User: The target is a bacterial DNA alkylation repair enzyme, or possibly one domain of it, and the binder is a 69-residue minibinder.

Target sequence: MTTNYTKYANTLKQHLIDLSTPGKAEASRRYFPHGIVCVGANAADIKFVVKHFLESYPKLTPEQLLAITETVLERAEYSEEKMVAYGLINKQVKKHYDDTLLQRFRYWLENYANNWALVDDLCIKTLFNFLMARPHLIEHTKDWAHSDVSWCRRASNVAWVKFIKRKIGKTEYTLDKKLIFENCTLLLSDQDEFVQKSIGWLLKVTTAEHEQDVLAFIEKNAKNMPRGTIRYALEKVDPEVRLKVLRG

Starting binder: SEARERAEELKDKLSDEEKKLIRKALPDGVDMVDVFEKYDLLGVAFSDPFYLIYYIVNIGDFDDDDDDD

Co-folded model of the target and the binder:
Amino acid sequence: MTTNYTKYANTLKQHLIDLSTPGKAEASRRYFPHGIVCVGANAADIKFVVKHFLESYPKLTPEQLLAITETVLERAEYSEEKMVAYGLINKQVKKHYDDTLLQRFRYWLENYANNWALVDDLCIKTLFNFLMARPHLIEHTKDWAHSDVSWCRRASNVAWVKFIKRKIGKTEYTLDKKLIFENCTLLLSDQDEFVQKSIGWLLKVTTAEHEQDVLAFIEKNAKNMPRGTIRYALEKVDPEVRLKVLRG
Amino acid sequence: SEARERAEELKDKLSDEEKKLIRKALPDGVDMVDVFEKYDLLGVAFSDPFYLIYYIVNIGDFDDDDDDD
């Protein structure tokens, strides 16, 4: 802890503020009926802040960038700052760091994520790239479903949405469907709305490879599933089949 | 394709204000329906278009093509 990266965190924050507008902040708040603390930077602004910072400090090592990410997350006032922090290491995670970074991702989800967008941004970008380089760790995010923190439980499903079946390097990776349904079963009774939506998302993408298994899972568990989750899961399924399931 | 059809249906359901917001977030010349089709393939919910709009406007490009050759 001896190196002070506060000056970098302040630089990143100020750059976000400089690009922000009240109109963009107001637009973002519309999508978070439970609230969001945001300054008014959009995806293009966040991407530009990260790019400009990396170009301005090209001698920062991957280890220094990770330390800066940790400093920004710990100090962040705005959700956009946290997305910037994830972005600082996004191009580093494939070639640098080791497996223990997965423990830091869990820590960030449990301690610094406070809305669904922060979970999803981490999971579909920086975490996704990290796992693309380390497919042996994809199944390890199953443990996140046991977290006391709902955002970490949501991440246990969202981390897998791009891994149902995909090319990784020269091989084709297929996530074991037993793990998918075990994770959904574990979370069926979860009271958190966004954990329930993550079940819907994971099942929706799973229908591309395992449609009949998803239908069977839903038919078995329909009485314990919110109807919105069922509808989400079946968005790609034939409408007549979807309607029959929703009536059951 | 079925993903294309769902993407076109979503565009028809969106208000003019929602379409304008999305148009501002997309690069010039990028077709809105092409973007929706890509997000449907990712699995993002069409049943809640506010979350889809948020992804486009505030999370942005989820494919990082710089490293994916």

What is the site like?

Expert: It is mostly helical, mixing aromatic residues such as Tyr31, Trp116, Trp201 and Tyr232 with charged ones such as Asp120, Lys125 and Lys204. The binder meets it mainly through its fourth helix and the stretch leading into it. All structures and outcomes here are computational predictions, and none comes from an assay.

User: Taking the start as the running best, where does the candidate with Val44Pro and Phe46Tyr land?

Expert: On par in the predictions, so neither is kept. Both lie in the loop before the binder's fourth helix. Proline gives up valine's backbone hydrogen bond to target Lys204, while tyrosine keeps the backbone bond to target Glu235 and adds packing there and on Lys236. The gains and losses may cancel.

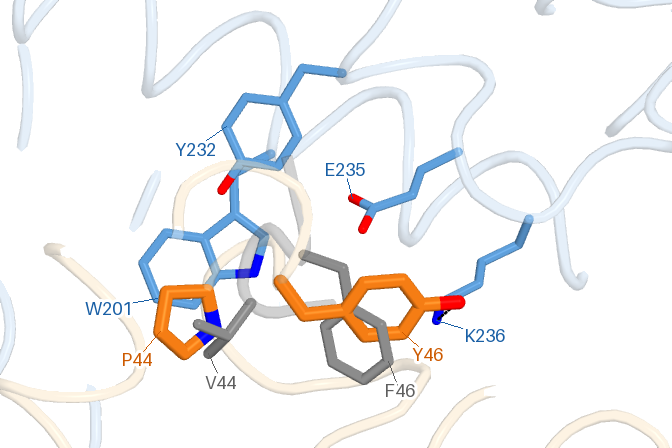
Val44Pro and Phe46Tyr, with old side chains gray and new ones orange, beside target Trp201, Tyr232, Glu235 and Lys236 in blue. The close-ups each come from a single predicted structure, whose polar contacts are dashed; the description keeps to bonds found in a majority of the models.

User: How does Lys11Glu with Val44Leu compare with the running best in predicted affinity?

Expert: It falls far short. Binder Lys11, in the first helix, has no lasting target contact, while Val44 bonds to target Lys204 through its backbone. The candidate cannot be placed reliably, so neither the charge reversal nor the larger loop residue can be singled out.

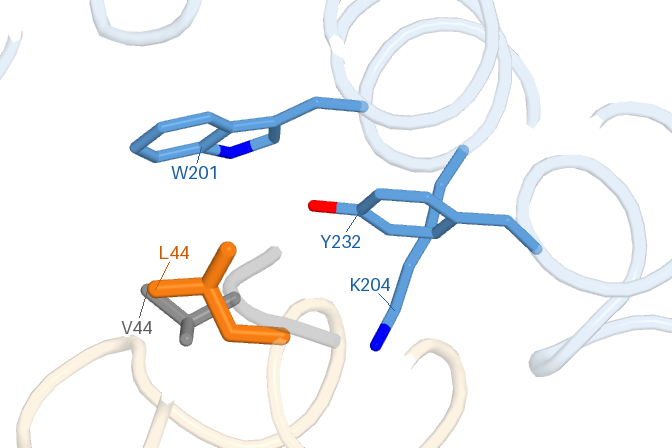
Val44Leu, laid onto the earlier design's pose, near target Trp201, Lys204 and Tyr232.

User: Is Asp68Ser predicted to be an improvement?

Expert: No, roughly equal, and the start stays. Asp68, in the binder's acidic tail, only grazes target Lys94, and serine finds no steady partner. Little seems to depend on this side chain.

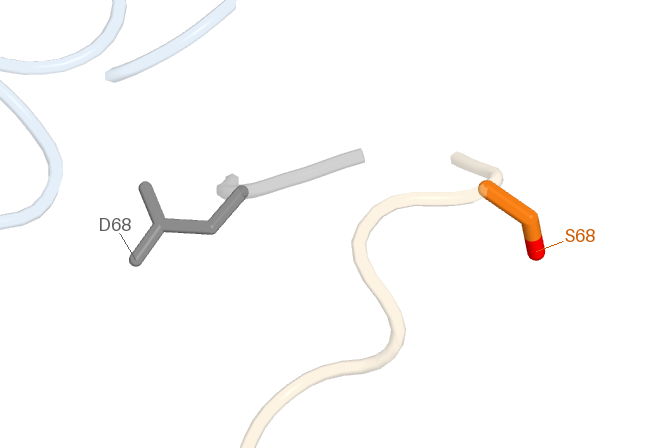
Asp68Ser, with the old binder laid onto the new pose and no target residue close enough to draw.

User: With Val57Phe and Gly60Phe, would you expect a stronger or weaker binder?

Expert: Much weaker, by prediction. Binder Val57, in the fourth helix, makes a backbone-to-backbone hydrogen bond with target Ala43, which Gly60 in the following loop just brushes. Two bulky rings may not fit where the chains run so close, though no dependable pose emerges to show it.

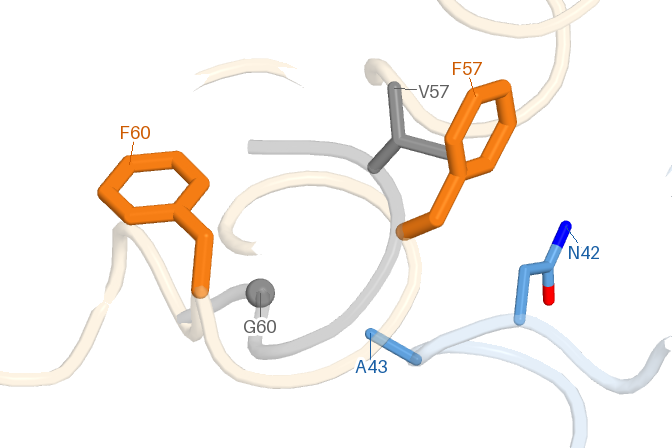
Val57Phe and Gly60Phe beside target Asn42 and Ala43.

User: Where does Gly43Tyr with Ile59Ala land relative to the running best?

Expert: Far below it, with no settled pose predicted. The backbone of binder loop residue Gly43 bonds to target Trp201 and Tyr232. Binder Ile59, in the fourth helix, rests on target Ala117 and makes a backbone bond to Lys125. Added bulk at the first position or lost packing at the second could be responsible.

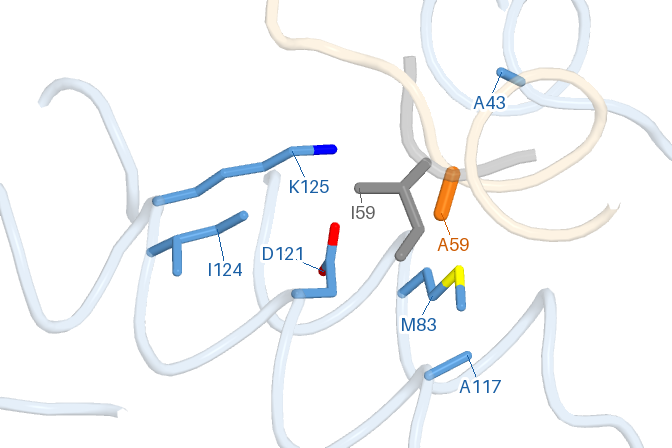
Ile59Ala among target Ala117, Asp121, Ile124 and Lys125.

User: How does Ile59Glu alone compare in affinity?

Expert: It is predicted to fall far short, and its placement is uncertain. Glutamate replaces the nonpolar side chain lying against target Ala117 with a charge. Burying that charge is probably costly, particularly near target Asp121.

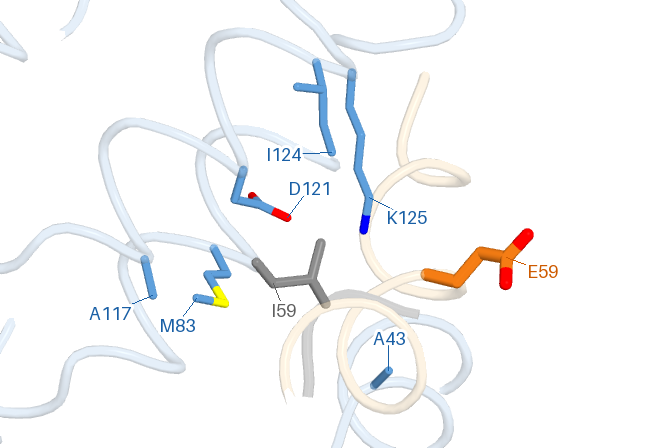
Ile59Glu, laid onto the earlier design's pose, near target Ala117, Asp121 and Lys125.

User: Do Arg6Gln and Tyr55Ile improve on the running best?

Expert: No, they are a large predicted step backward, with no clear docking. Binder Arg6, in the first helix, leans on target Lys236. Binder Tyr55, in the fourth, packs against target Trp116, Asp120, Ile124 and Trp201 and hydrogen-bonds to Asp120. Losing its ring and hydroxyl seems the likelier cause, but the two substitutions are not separated.

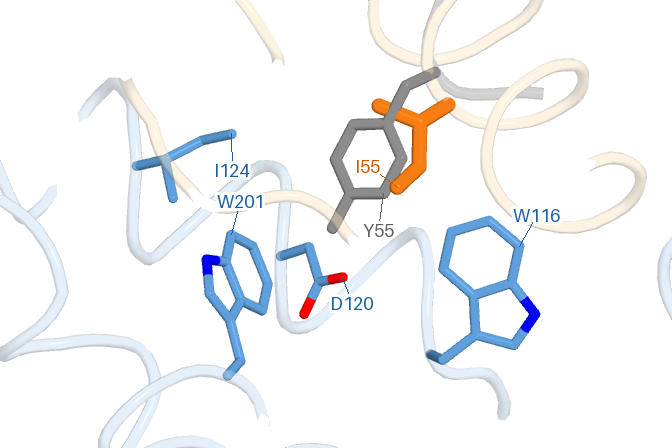
Tyr55Ile among target Trp116, Asp120, Ile124 and Trp201.

User: Would Leu21Met with Ala45Leu give a stronger or weaker binder?

Expert: Weaker, as modelled. Binder Leu21, in the second helix, only skims target Arg30 and Tyr31. Binder loop residue Ala45 sits against target Tyr232 and bonds to it through the backbone. Leucine may crowd that spot, but with two changes and no trustworthy pose the cause stays open.

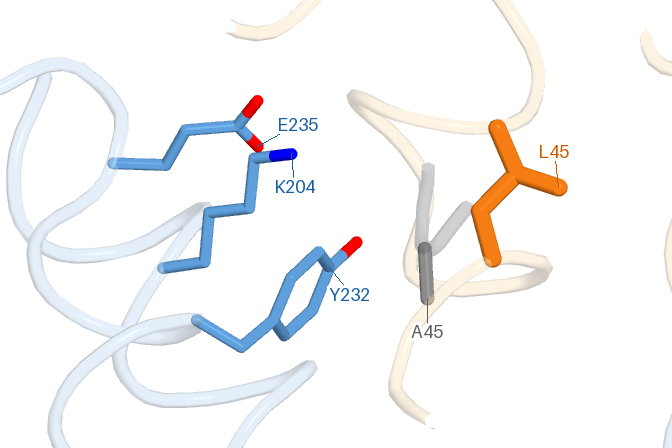
Ala45Leu near target Lys204, Tyr232 and Glu235.

User: Where does Leu42Glu with Phe50Trp land?

Expert: Far below the running best in the predictions, without a reliable pose. Binder Leu42, ending the third helix, packs against target Lys162 and makes a backbone bond to Trp201. Binder Phe50, in the fourth helix, lies on target Tyr31. Glutamate could spoil the first packing contact, or tryptophan could be too large for the second.

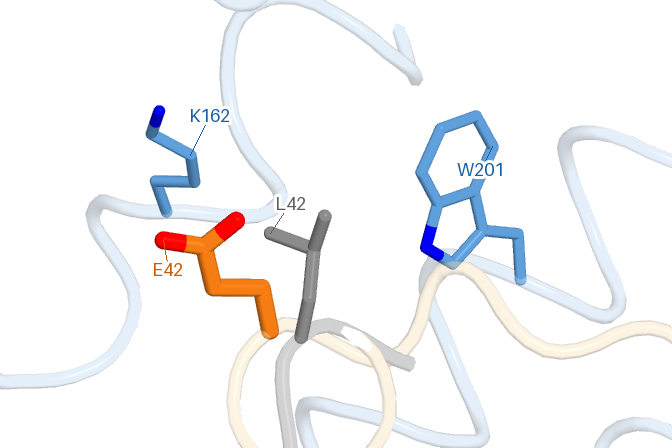
Leu42Glu beside target Lys162 and Trp201.

User: How does Ile59Gln compare with the running best in affinity?

Expert: It is computed to fall far short. No firm arrangement replaces isoleucine's contacts with target Ala117 and Lys125. Glutamine is neutral, so charge alone is unlikely to explain the glutamate result. The position appears to need a nonpolar side chain.

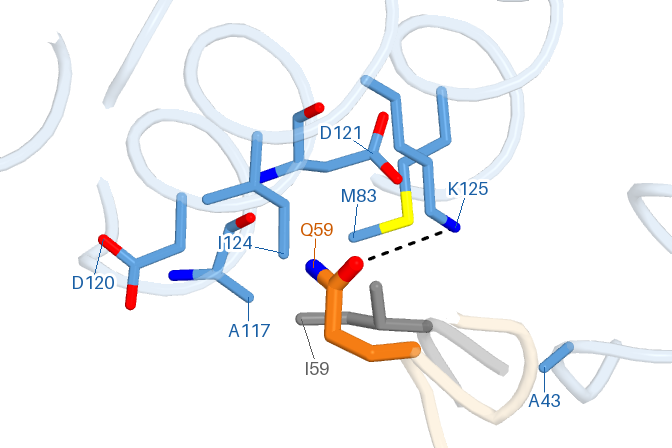
Ile59Gln among target Ala117, Asp120, Asp121 and Lys125.

User: Is Leu42His with Phe46Gly predicted to be an improvement?

Expert: Yes, an improvement, and it becomes the running best. Histidine keeps the backbone bond to target Trp201 but loses the packing on Lys162, and glycine drops the backbone bond to target Glu235. Elsewhere, binder Phe50 gains contact with target Arg30, and binder Asp40 no longer sits near the like charge of target Glu235. A more flexible loop might help, but the local contacts do not explain the gain.

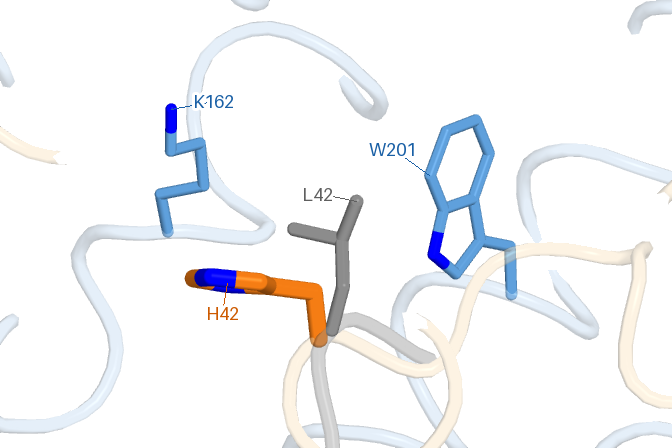
Leu42His beside target Lys162 and Trp201.

User: If Ile53Val is added, is the result stronger or weaker?

Expert: Much weaker, the predictions say, with no stable placement. Binder Ile53, in the fourth helix, makes only glancing contact with target Tyr31 in the running best, and valine is just one carbon smaller. The contacts do not account for so large a drop.

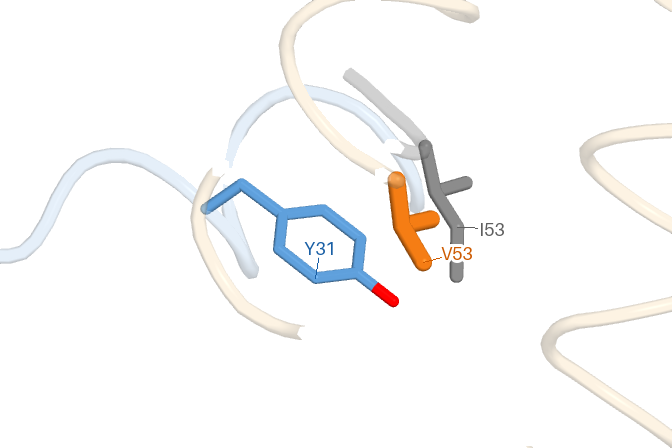
Ile53Val beside target Tyr31.

User: Where does Phe36Ile with His42Leu land relative to the running best?

Expert: Above it in the predictions, so both are carried forward alongside Gly46. The restored leucine keeps the backbone bond to target Trp201 and packs against Ile124, Lys162 and Trp201, whose hydrocarbon surfaces suit it. Binder Asp40 also gains a salt bridge to target Lys236. Position 36, in the binder's third helix, has no steady target contact before or after, but could act through the fold, so the credit cannot be assigned.

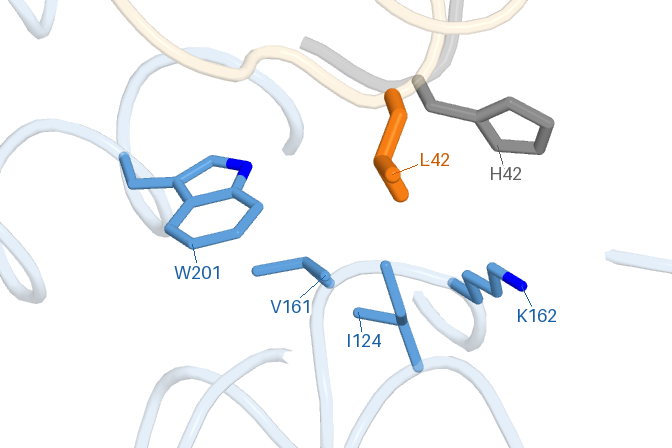
His42Leu among target Ile124, Val161, Lys162 and Trp201.

User: How does Leu42Lys with Tyr51Ile compare in predicted affinity?

Expert: It falls far short, and its pose is unresolved. Lysine puts a positive charge where leucine packs beside target Lys162. In the binder's fourth helix, isoleucine removes the ring that Tyr51 lays against target Tyr31 and Trp116. Either change could do the damage.

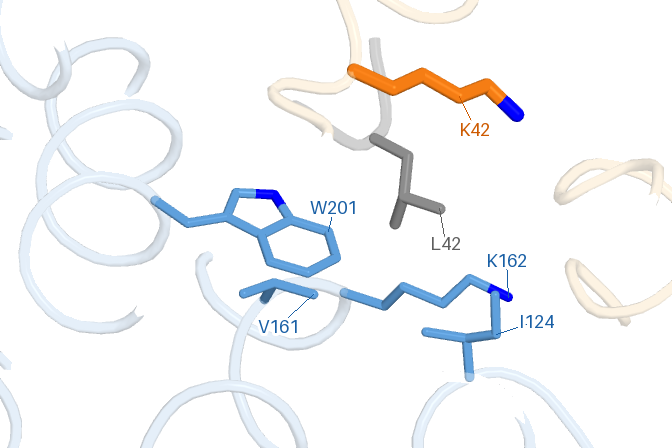
Leu42Lys among target Ile124, Val161, Lys162 and Trp201.

User: Is Tyr39Asp with Ile59Tyr an improvement?

Expert: No, a large step backward is predicted, with no convincing pose. Binder Tyr39, in the third helix, has no regular target partner, whereas Ile59 now packs against target Asp121 and keeps its backbone bond to Lys125. Tyrosine may be too big there, though aspartate could also unsettle the third helix.

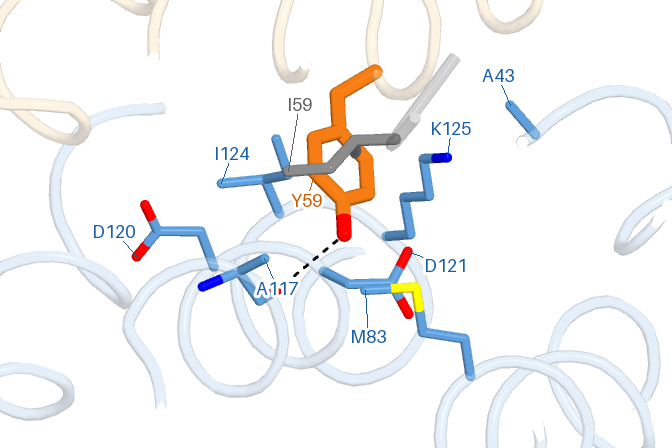
Ile59Tyr among target Ala117, Asp120, Asp121 and Lys125.

User: Would Tyr54Thr make a stronger or weaker binder?

Expert: Stronger, by prediction, and it becomes the running best. Binder Tyr54, in the fourth helix, touches target Ser28, Tyr31, Phe32, Trp116 and Ala117, and threonine retains only Tyr31 and Trp116. However, binder Leu21 now packs against target Ala27 and Tyr31, and binder Lys24 gains a backbone bond to target Asn42, while some contacts with target Glu235 and Lys236 go. The smaller side chain may let the second helix settle closer.

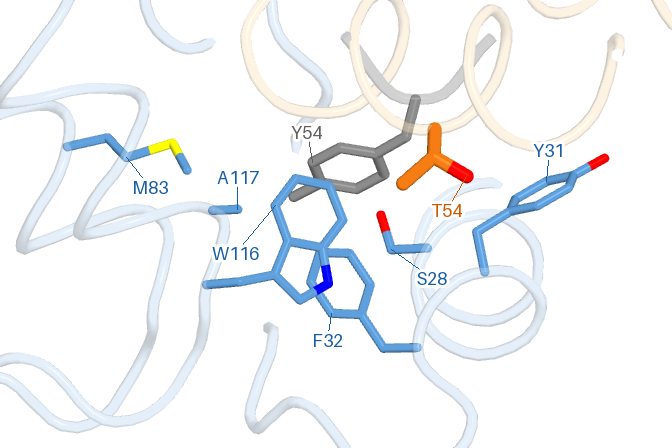
Tyr54Thr among target Ser28, Tyr31, Phe32, Trp116 and Ala117.

User: Where does Gly43Leu land relative to that running best?

Expert: Far below it, with no well-defined complex predicted. Binder Gly43 here makes backbone bonds to target Lys204 and Tyr232. Glycine fits tight spaces and allows unusual backbone angles, so leucine probably clashes or distorts the loop.

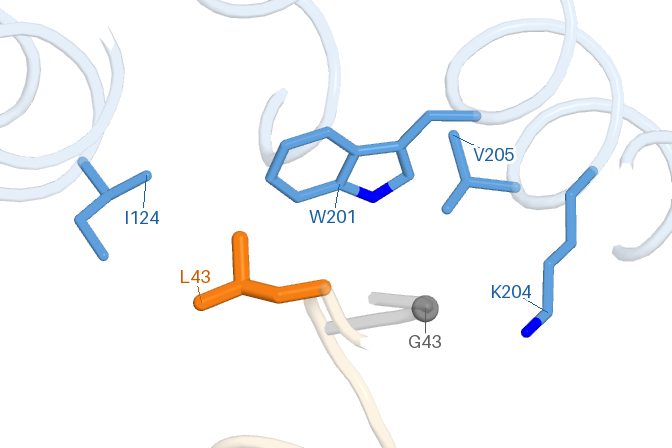
Gly43Leu, laid onto the earlier design's pose, near target Ile124, Trp201, Lys204 and Val205.

User: How does Leu26Trp with Ala45Arg compare in affinity?

Expert: It is predicted to fall far short. Binder loop residue Leu26 lightly touches target Ala44, and tryptophan holds no steady contact. Arginine trades alanine's backbone bond to target Tyr232 for a salt bridge with Glu235. Binder Leu42 also loses target Ile124, and binder Asp65 loses target Phe128 and Met132. The new charge pair apparently fails to compensate, though either substitution could be at fault.

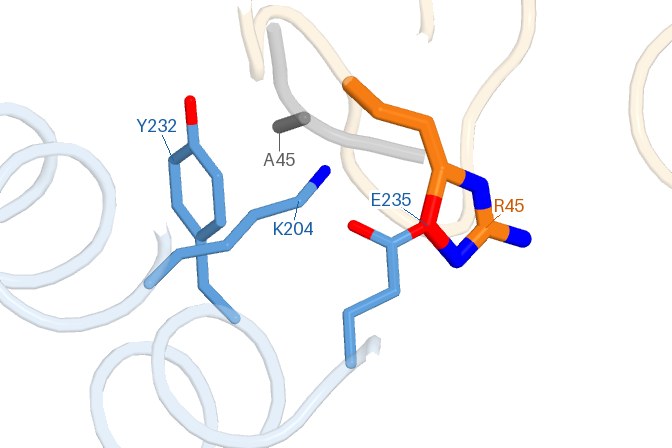
Ala45Arg near target Lys204, Tyr232 and Glu235.

User: Which candidate is best overall?

Expert: The one carrying Phe36Ile, Phe46Gly and Tyr54Thr, with leucine back at position 42. It is predicted to bind far better than the start, and its interface is modelled with confidence.

Final binder: SEARERAEELKDKLSDEEKKLIRKALPDGVDMVDVIEKYDLLGVAGSDPFYLITYIVNIGDFDDDDDDD

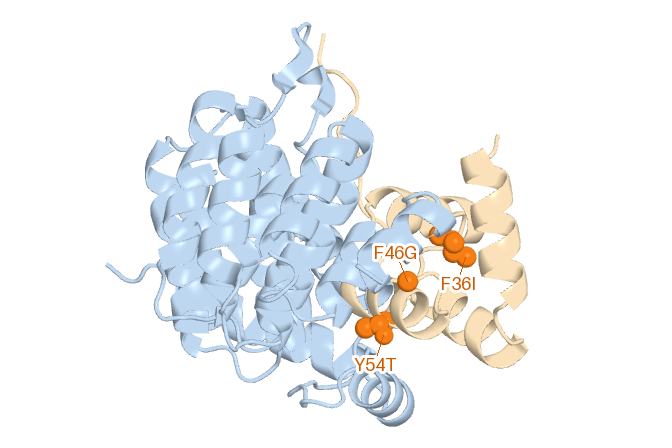
The whole final complex, with the target pale blue, the binder pale orange and the side chains that differ from the start as orange spheres.

User: What does this target want from a binder?

Expert: The predictions favor a closely fitted fourth helix. Binder Phe50 and Ile53 cover target Tyr31, binder Tyr55 offers a ring and a hydrogen bond at target Trp116 and Asp120, and binder Ile59 supplies nonpolar packing near target Ala117. Single substitutions give the clearest guidance: isoleucine over valine at 53, threonine over tyrosine at 54, and isoleucine over glutamate or glutamine at 59.

Before that helix, they favor leucine at binder position 42, against target Ile124, Lys162 and Trp201, although histidine is tolerated. Small residues at binder positions 43, 45 and 46 go with backbone bonds to target Lys204, Tyr232 and Glu235, with the firmest evidence for glycine at 43.

They disfavor bulk at binder position 43 and polar side chains at 59. Charge at 42, large residues at 45, 57 and 60, and loss of the rings at 51 and 55 also look risky, though those warnings rest on paired substitutions.